# Changing a nanobody against a Melissococcus plutonius protein

The starting design is a nanobody modelled against a divergent 4Fe-4S mono-cluster domain-containing protein from Melissococcus plutonius, possibly just one domain of it.

Target: MNEKTLIKNDYKKYYGKMIDVYYSKDICKHVGNCIKGDPNIFTVNRRPWIIPDNAMPDKVERVVNTCPTGALKFIRREDENKNEN

Starting design: QVQLQESGGGLVQAGGSLRLTCALSERIRNIELLGWFRQPPGKEREFVASLDTTTGIIHYTDSVKGRFTISRDNAENTLYLQMNSLKTEDTAVYYCAAVTADPYDPRRRYLYWGQGTQVTVSS

Here is the predicted structure of the unmutated complex.
């Protein structure tokens, strides 16, 4: 699913340097189920309440993928510079 | 070739302080995010603090708020983590990280990590 489709379906974009998170309020009625994955990424008493830069991009992806409702989506930027040595 | 190099770790008693330093290579350009992560024994790497260089906004994980301070010295190309009131649960390898924008394609980002510095807090 690309960004144009997400915006058309009223997902709100939460920008990150390496990964964006998209959230649909209409799909997720109980935001607390999503924040169990990582409270640094998701904290309801904070604005913005989703901060993708507060975790490794792989962690953000894992947490988003555990949301069963489809209320959370992500789009990852290309990572061409891996620190392998 | 080392792009980020941490220093300042060591053994300290609980309640003590340490200042971690991350030297950034001058070859790292277009930095948009600087951060500190840590890996406690037997656990995965976890977020500690971040500094968005484009907005100046800083975030901390809850367990370090009020005790740790992230800062940057642009003239010396250095990132710092001042750690006060250290607790045994702060024991970890601490890593600095930088996210840069590609100079030719600003939609691309690169994530760099340092080698890590050990912090051990004894009771």
């Amino acid at each position: 699913m690309n960004e144009k489709t997400l915006i058309k379906n009223d997902y709100k974009k939460y920008y990150g340097k390496m990964i964006d998170v998209y959230y649909s309020k209409d799909i997720c009625k109980h935001v607390g189920n999503c924040i169990k994955g990582d409270p640094n990424i998701f904290t309801v008493n904070r604005r913005p309440w989703i901060i993708p830069d507060n975790a490794m991009p792989d962690k953000v992806e894992r947490v988003v993928n555990t949301c069963p409702t489809g209320a959370l989506k992500f789009i990852r930027r290309e990572d061409e510079n891996k620190n392998e040595n | 070739q080392v792009q980020l190099q941490e220093s300042g770790g060591g053994l300290v008693q609980a309640g003590g302080s340490l200042r971690l330093t991350c030297a950034l290579s001058e070859r790292i350009r277009n930095i948009e995010l600087l951060g500190w992560f840590r890996q406690p024994p037997g656990k995965e790497r976890e977020f500690v603090a971040s500094l968005d260089t484009t907005t100046g906004i800083i975030h901390y994980t809850d367990s370090v708020k009020g005790r740790f301070t992230i800062s940057r010295d642009n003239a010396e190309n250095t990132l710092y983590l001042q750690m006060n009131s250290l607790k045994t649960e702060d024991t970890a390898v601490y890593y600095c990280a930088a996210v840069t924008a590609d100079p030719y394609d600003p939609r691309r980002r690169y994530l760099y990590w340092g080698q890590g510095t050990q912090v051990t807090v004894s009771s």

Numbering runs sequentially along each chain, without an antibody scheme. Every structure and binding verdict here comes from computation, not experiment.

The nanobody sits mostly on target loops. Its E32, L33, D52, T54 and V99 gather around target K17, while CDR3 reaches target Y15, M18, R77, E78 and E80. In the framework, F37, R45 and W113 lie against target M56, and E44 forms salt bridges with target K59 and R62. Each step changes the best design so far and is compared with it.

## L111I

Q: What does L111I, in CDR3, do?

A: Computed binding goes down. The leucine rests against target M18, whereas the isoleucine variant cannot be placed reliably. Branching next to the backbone may fit this spot less well. L111 stays.

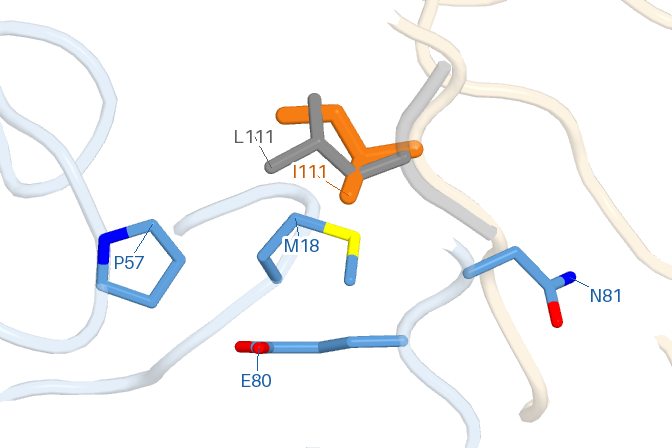
L111I near target M18, P57, E80 and N81, with the old side chain gray, the new one orange and target residues blue. These views use one predicted model apiece and draw its polar contacts as dashes; the discussion ignores those that don't recur across predictions.

## Y112P

Q: How does the neighboring CDR3 change, Y112P, fare?

A: It is predicted to impair binding severely. The tyrosine has no consistent target contact, so lost contacts do not explain this. Proline may distort the backbone, though the variant's position is uncertain. The change is dropped.

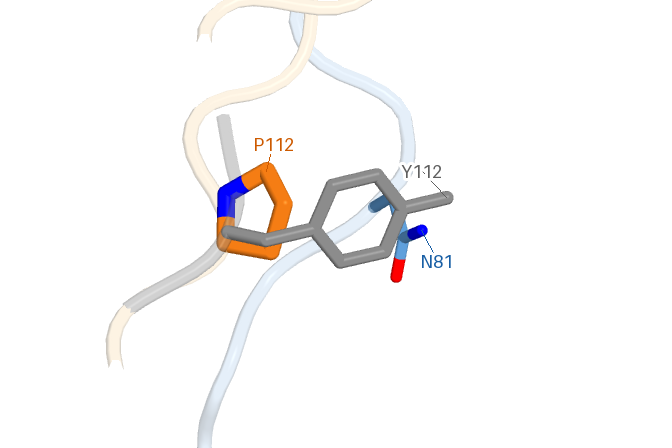
Y112P near target N81, overlaid on the earlier design's pose.

## L111K

Q: What happens with L111K?

A: Computed binding goes down sharply, and no dependable pose emerges. Lysine brings a charge to where leucine touches the nonpolar target M18, plausibly a poor match. The starting design remains the best so far.

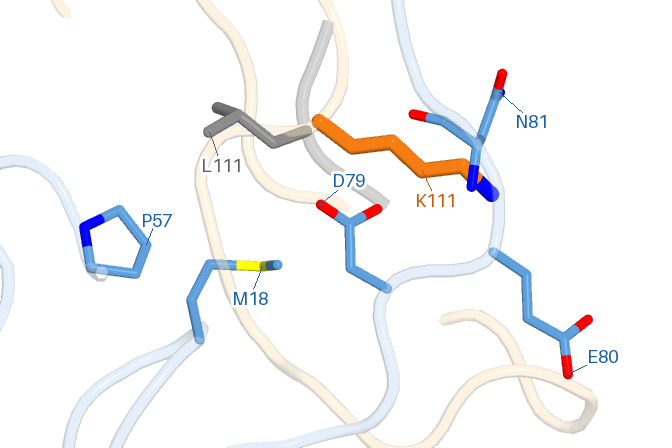
L111K near target M18, P57 and E80, overlaid on the earlier design's pose.

## S50N

Q: What is the effect of S50N in CDR2?

A: It is expected to enhance affinity greatly. Serine only grazes target N54, but asparagine hydrogen-bonds to it and to the backbone of target D53. The longer amide seems to span a gap that serine cannot. Binder Y110 and Y112 also meet target K82, although binder D52 now sits near the like-charged target D53. S50N is carried forward.

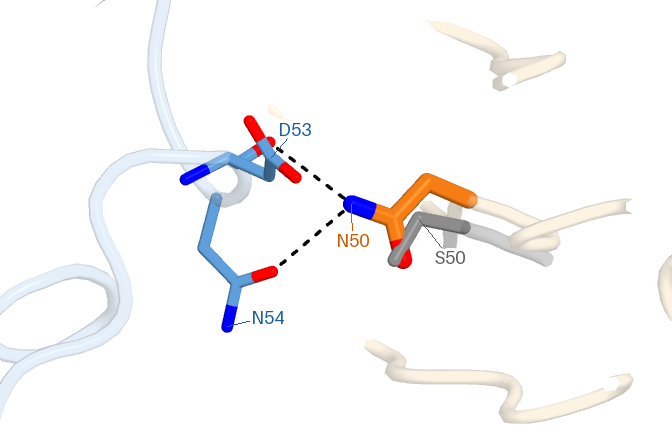
S50N beside target D53 and N54.

## R109Y

Q: With N50 in place, what does R109Y do in CDR3?

A: A large drop in affinity is predicted. The arginine hydrogen-bonds to target Y15 and lies along target M18 and R77. Tyrosine removes a positive charge near R77, yet yields no trustworthy pose, suggesting that arginine's contacts outweigh the repulsion. R109 stays.

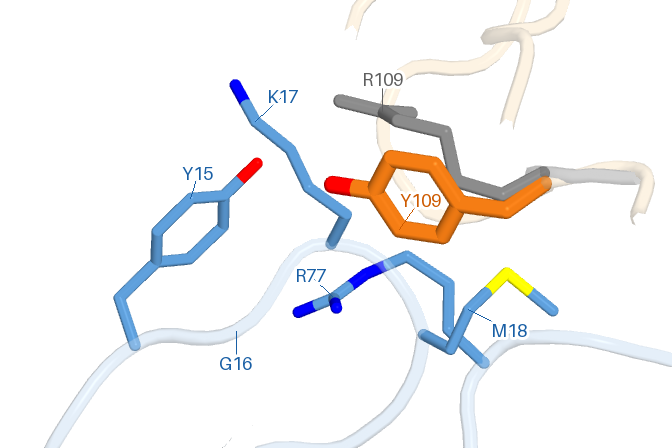
R109Y near target Y15, M18 and R77, overlaid on the earlier design's pose.

## L111R

Q: How does L111R turn out?

A: It is predicted to impair binding badly. Leucine now touches target P57 as well as M18, and the arginine variant has no reliable placement. Those nonpolar neighbors probably disfavor a charge. The change is discarded.

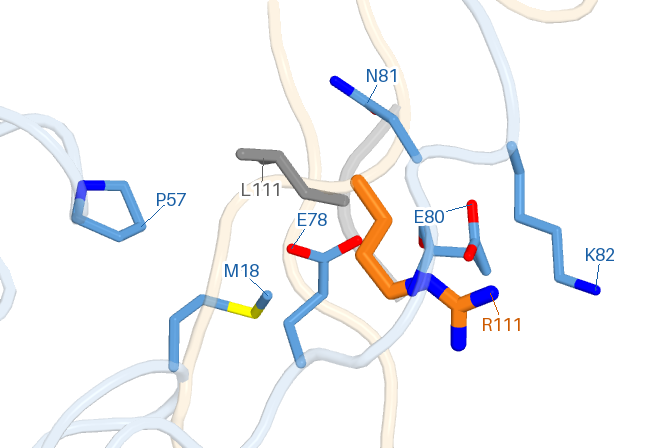
L111R near target M18, P57 and E80, overlaid on the earlier design's pose.

## R109F

Q: What about R109F?

A: Computed binding goes far down, with the pose left uncertain. Phenylalanine cannot make arginine's side-chain hydrogen bond to target Y15, and a rigid ring may follow target M18 and R77 less easily. The arginine is retained.

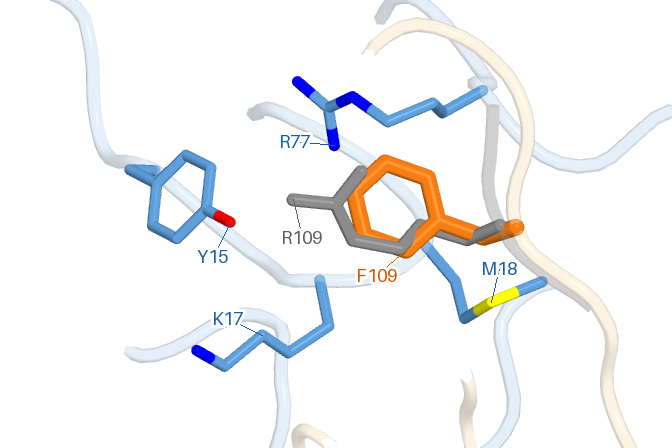
R109F near target Y15, M18 and R77, overlaid on the earlier design's pose.

## L33M

Q: What does L33M do in CDR1?

A: It is expected to reduce affinity substantially. Leucine nestles against target K17 and D53, while the methionine variant cannot be positioned with confidence. Both are hydrophobic, so leucine's compact shape may be what matters. L33 stays.

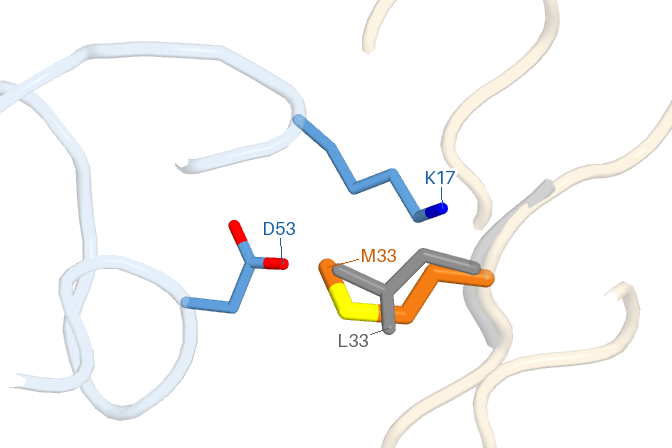
L33M beside target K17 and D53.

## E32D

Q: How does E32D, also in CDR1, compare?

A: Computed binding goes down steeply. Aspartate still touches target K17, but the nanobody shifts and binder T54 loses its hydrogen bond to that lysine. Shortening the side chain may unsettle the group around K17, even with the charge preserved. The change is set aside.

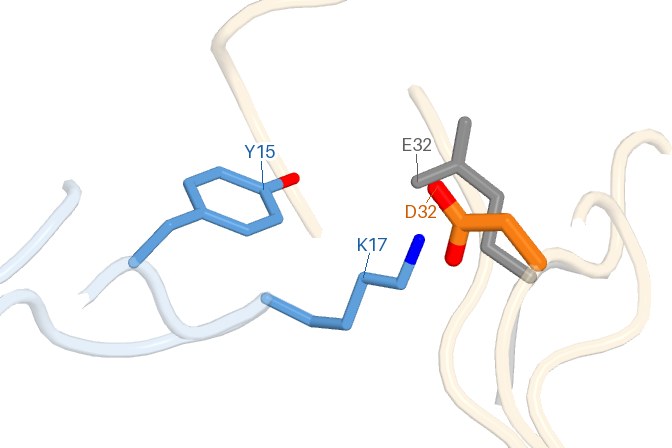
E32D beside target Y15 and K17.

## Y110S

Q: What follows from Y110S in CDR3?

A: It is predicted to improve binding. Tyrosine leans on target K82, whereas serine just brushes target D79, E80 and N81. Binder R109 gains hydrogen bonds to the backbone of target K17 and E80, though binder Y112 leaves K82. Less bulk may let the loop settle closer. The best design so far becomes S50N+Y110S.

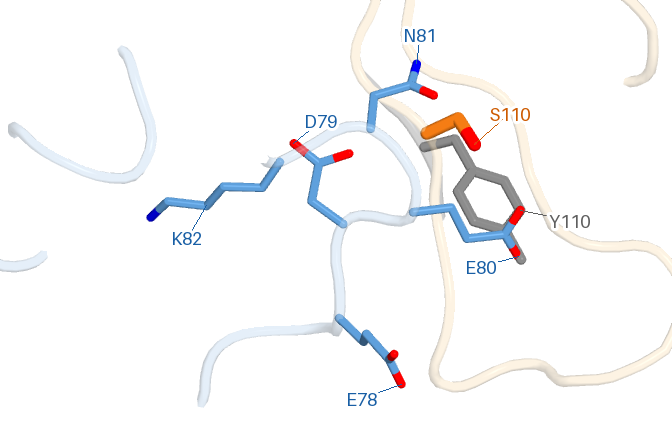
Y110S beside target D79, E80, N81 and K82.

## N50S

Q: What does the reversal N50S do in this design?

A: Computed binding goes down a long way. The hydrogen bonds to target D53 and N54 give way to a faint touch on N54, and binder R109 loses its bond to the target K17 backbone. This supports the amide's importance, and N50 stays.

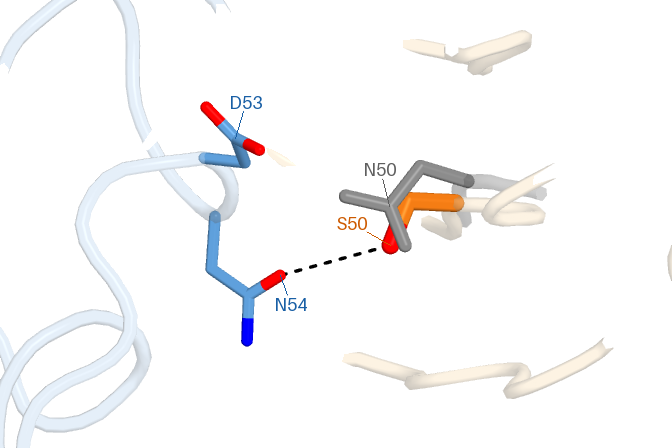
N50S beside target D53 and N54.

## L111K with N50 and S110

Q: How does L111K fare on this background?

A: It is expected to reduce affinity. Lysine forms backbone-to-backbone hydrogen bonds with target E80 and K82, but gives up leucine's contacts with target M18 and P57 and its backbone bond to target D79. The new bonds apparently cannot replace the nonpolar contact. The change is not kept.

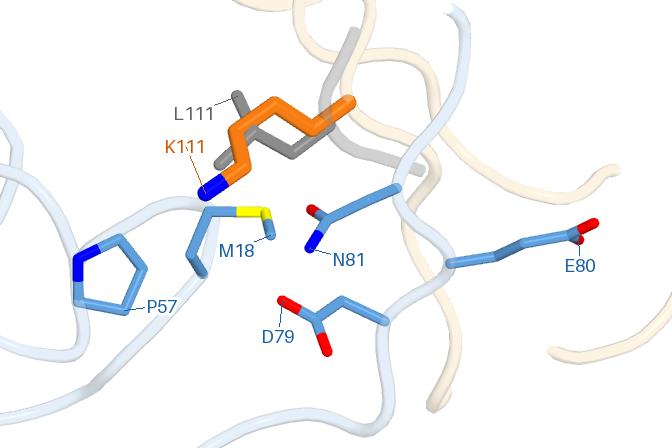
L111K near target M18, P57 and E80.

## L111Y

Q: And what does L111Y do?

A: Computed binding goes up. Tyrosine keeps the contact with target M18, leaves P57, and spreads across target M56, D79, E80 and N81. Its backbone pairs with target E80 and K82, and binder W113 gains a backbone hydrogen bond to target N83. Lysine made the same E80 and K82 pairing, so the broad, uncharged ring is the likelier advantage. The best design so far is now S50N+Y110S+L111Y.

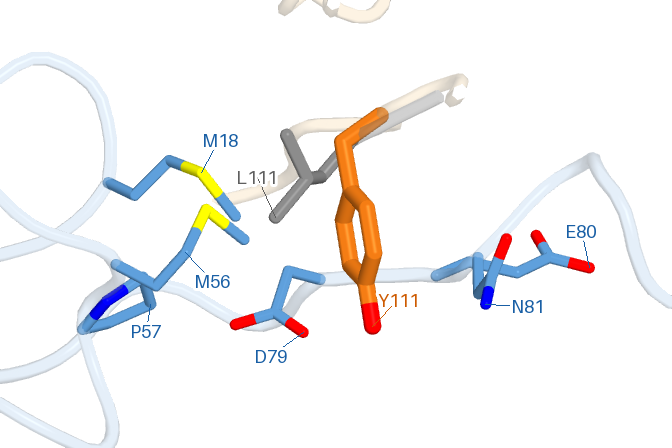
L111Y among target M18, M56, D79, E80 and N81.

## Y111T

Q: What is the result of Y111T?

A: It is predicted to impair binding markedly. Threonine merely skims target M18, E78 and K82, losing the ring's broad contact and the backbone pairing. Binder R109 also parts from target M18. Threonine is probably too short to fill the space, and Y111 stays.

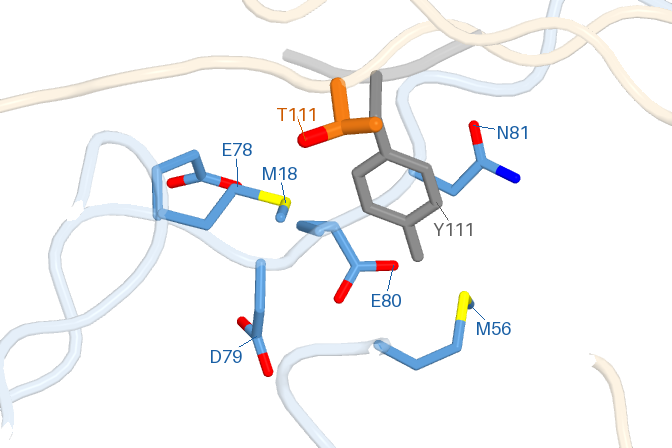
Y111T near target M18, M56 and E80.

## S110D

Q: What does S110D do?

A: Computed binding stays about level. Aspartate keeps serine's contact with target K82 and hydrogen-bonds to the backbone of target E80. However, it sits near E80's negative charge, and binder R109 loses its bonds to the target K17 and E80 backbones. These effects may cancel. S110 is retained.

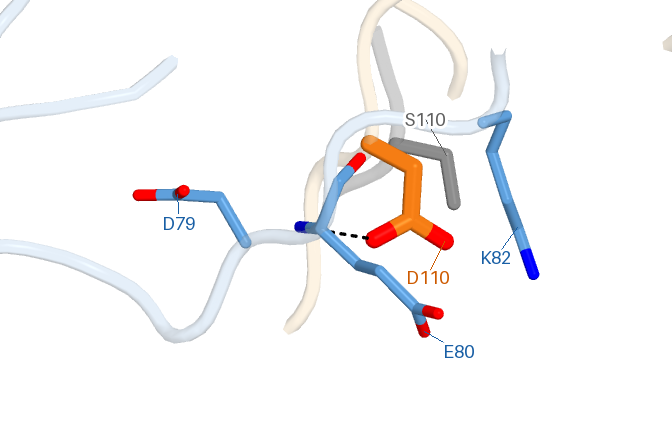
S110D beside target D79, E80 and K82.

## R109V

Q: How does R109V play out?

A: It is expected to reduce affinity heavily. Valine preserves the backbone pairing with target E78 and E80 and still touches target R77, but loses target M18 and the hydrogen bond to the target K17 backbone. Arginine seems to offer a combination of reach and hydrogen bonding that valine and both aromatics lack. R109 stays.

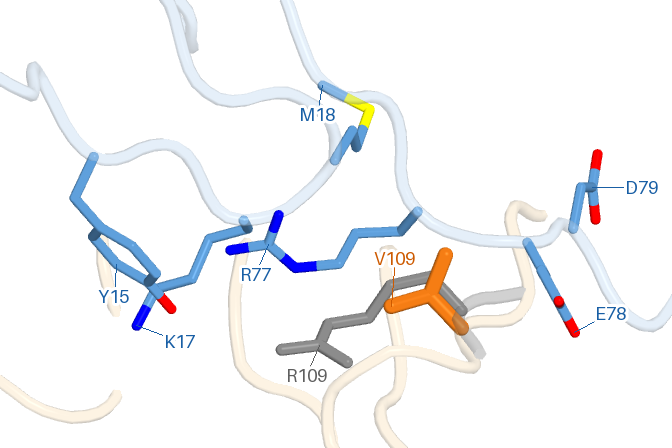
R109V near target K17, M18, R77 and E78.

## H59D

Q: What happens with H59D in CDR2?

A: Computed binding goes down sharply. Histidine lies against target I51 and N54, while aspartate hydrogen-bonds to N54 but loses I51. Binder R109 and Y111 also lose target M18 and M56, respectively. A small charged group is probably a poor cover for isoleucine. H59 stays.

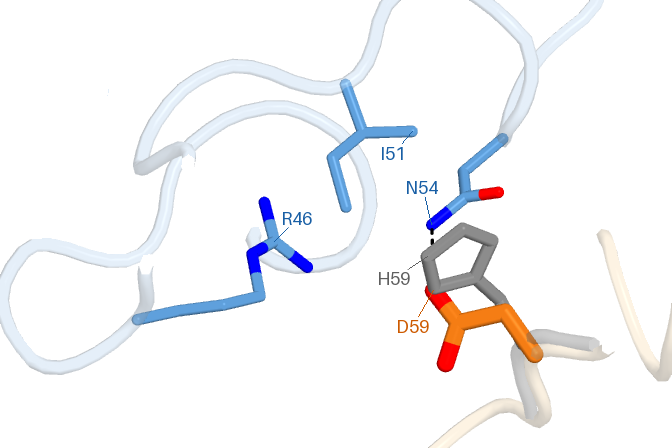
H59D near target I51 and N54.

## The final design

The best design overall is S50N+Y110S+L111Y. It is predicted to bind far better than the starting design, and its interface is modelled with confidence.

Final design: QVQLQESGGGLVQAGGSLRLTCALSERIRNIELLGWFRQPPGKEREFVANLDTTTGIIHYTDSVKGRFTISRDNAENTLYLQMNSLKTEDTAVYYCAAVTADPYDPRRRSYYWGQGTQVTVSS

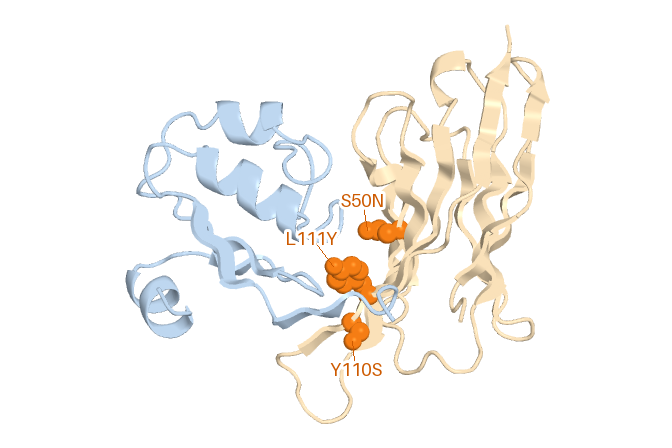
The whole final complex, with the target pale blue, the binder pale orange and side chains that differ from the start as orange spheres.

## What this target wants

Around target K17, the predictions favor keeping binder E32 and L33, alongside the salt bridge from D52 and the hydrogen bond from T54. For the target's I51–N54 loop, they favor an amide at binder position 50 to hydrogen-bond with D53 and N54, and histidine at 59 to cover I51.

In CDR3, they favor arginine at 109 to reach target K17 and M18, a small residue such as serine or aspartate at 110, and tyrosine at 111 to cover target M18 and M56. This stretch also pairs with the target backbone at E78, E80 and K82. The salt bridges from binder E44 and R108 persist, though no step tests them.

The predictions argue against charged or beta-branched residues at binder position 111, aromatics or valine at 109, proline at 112 and aspartate at 59. Near target K17, even the conservative changes E32D and L33M carry a large predicted cost.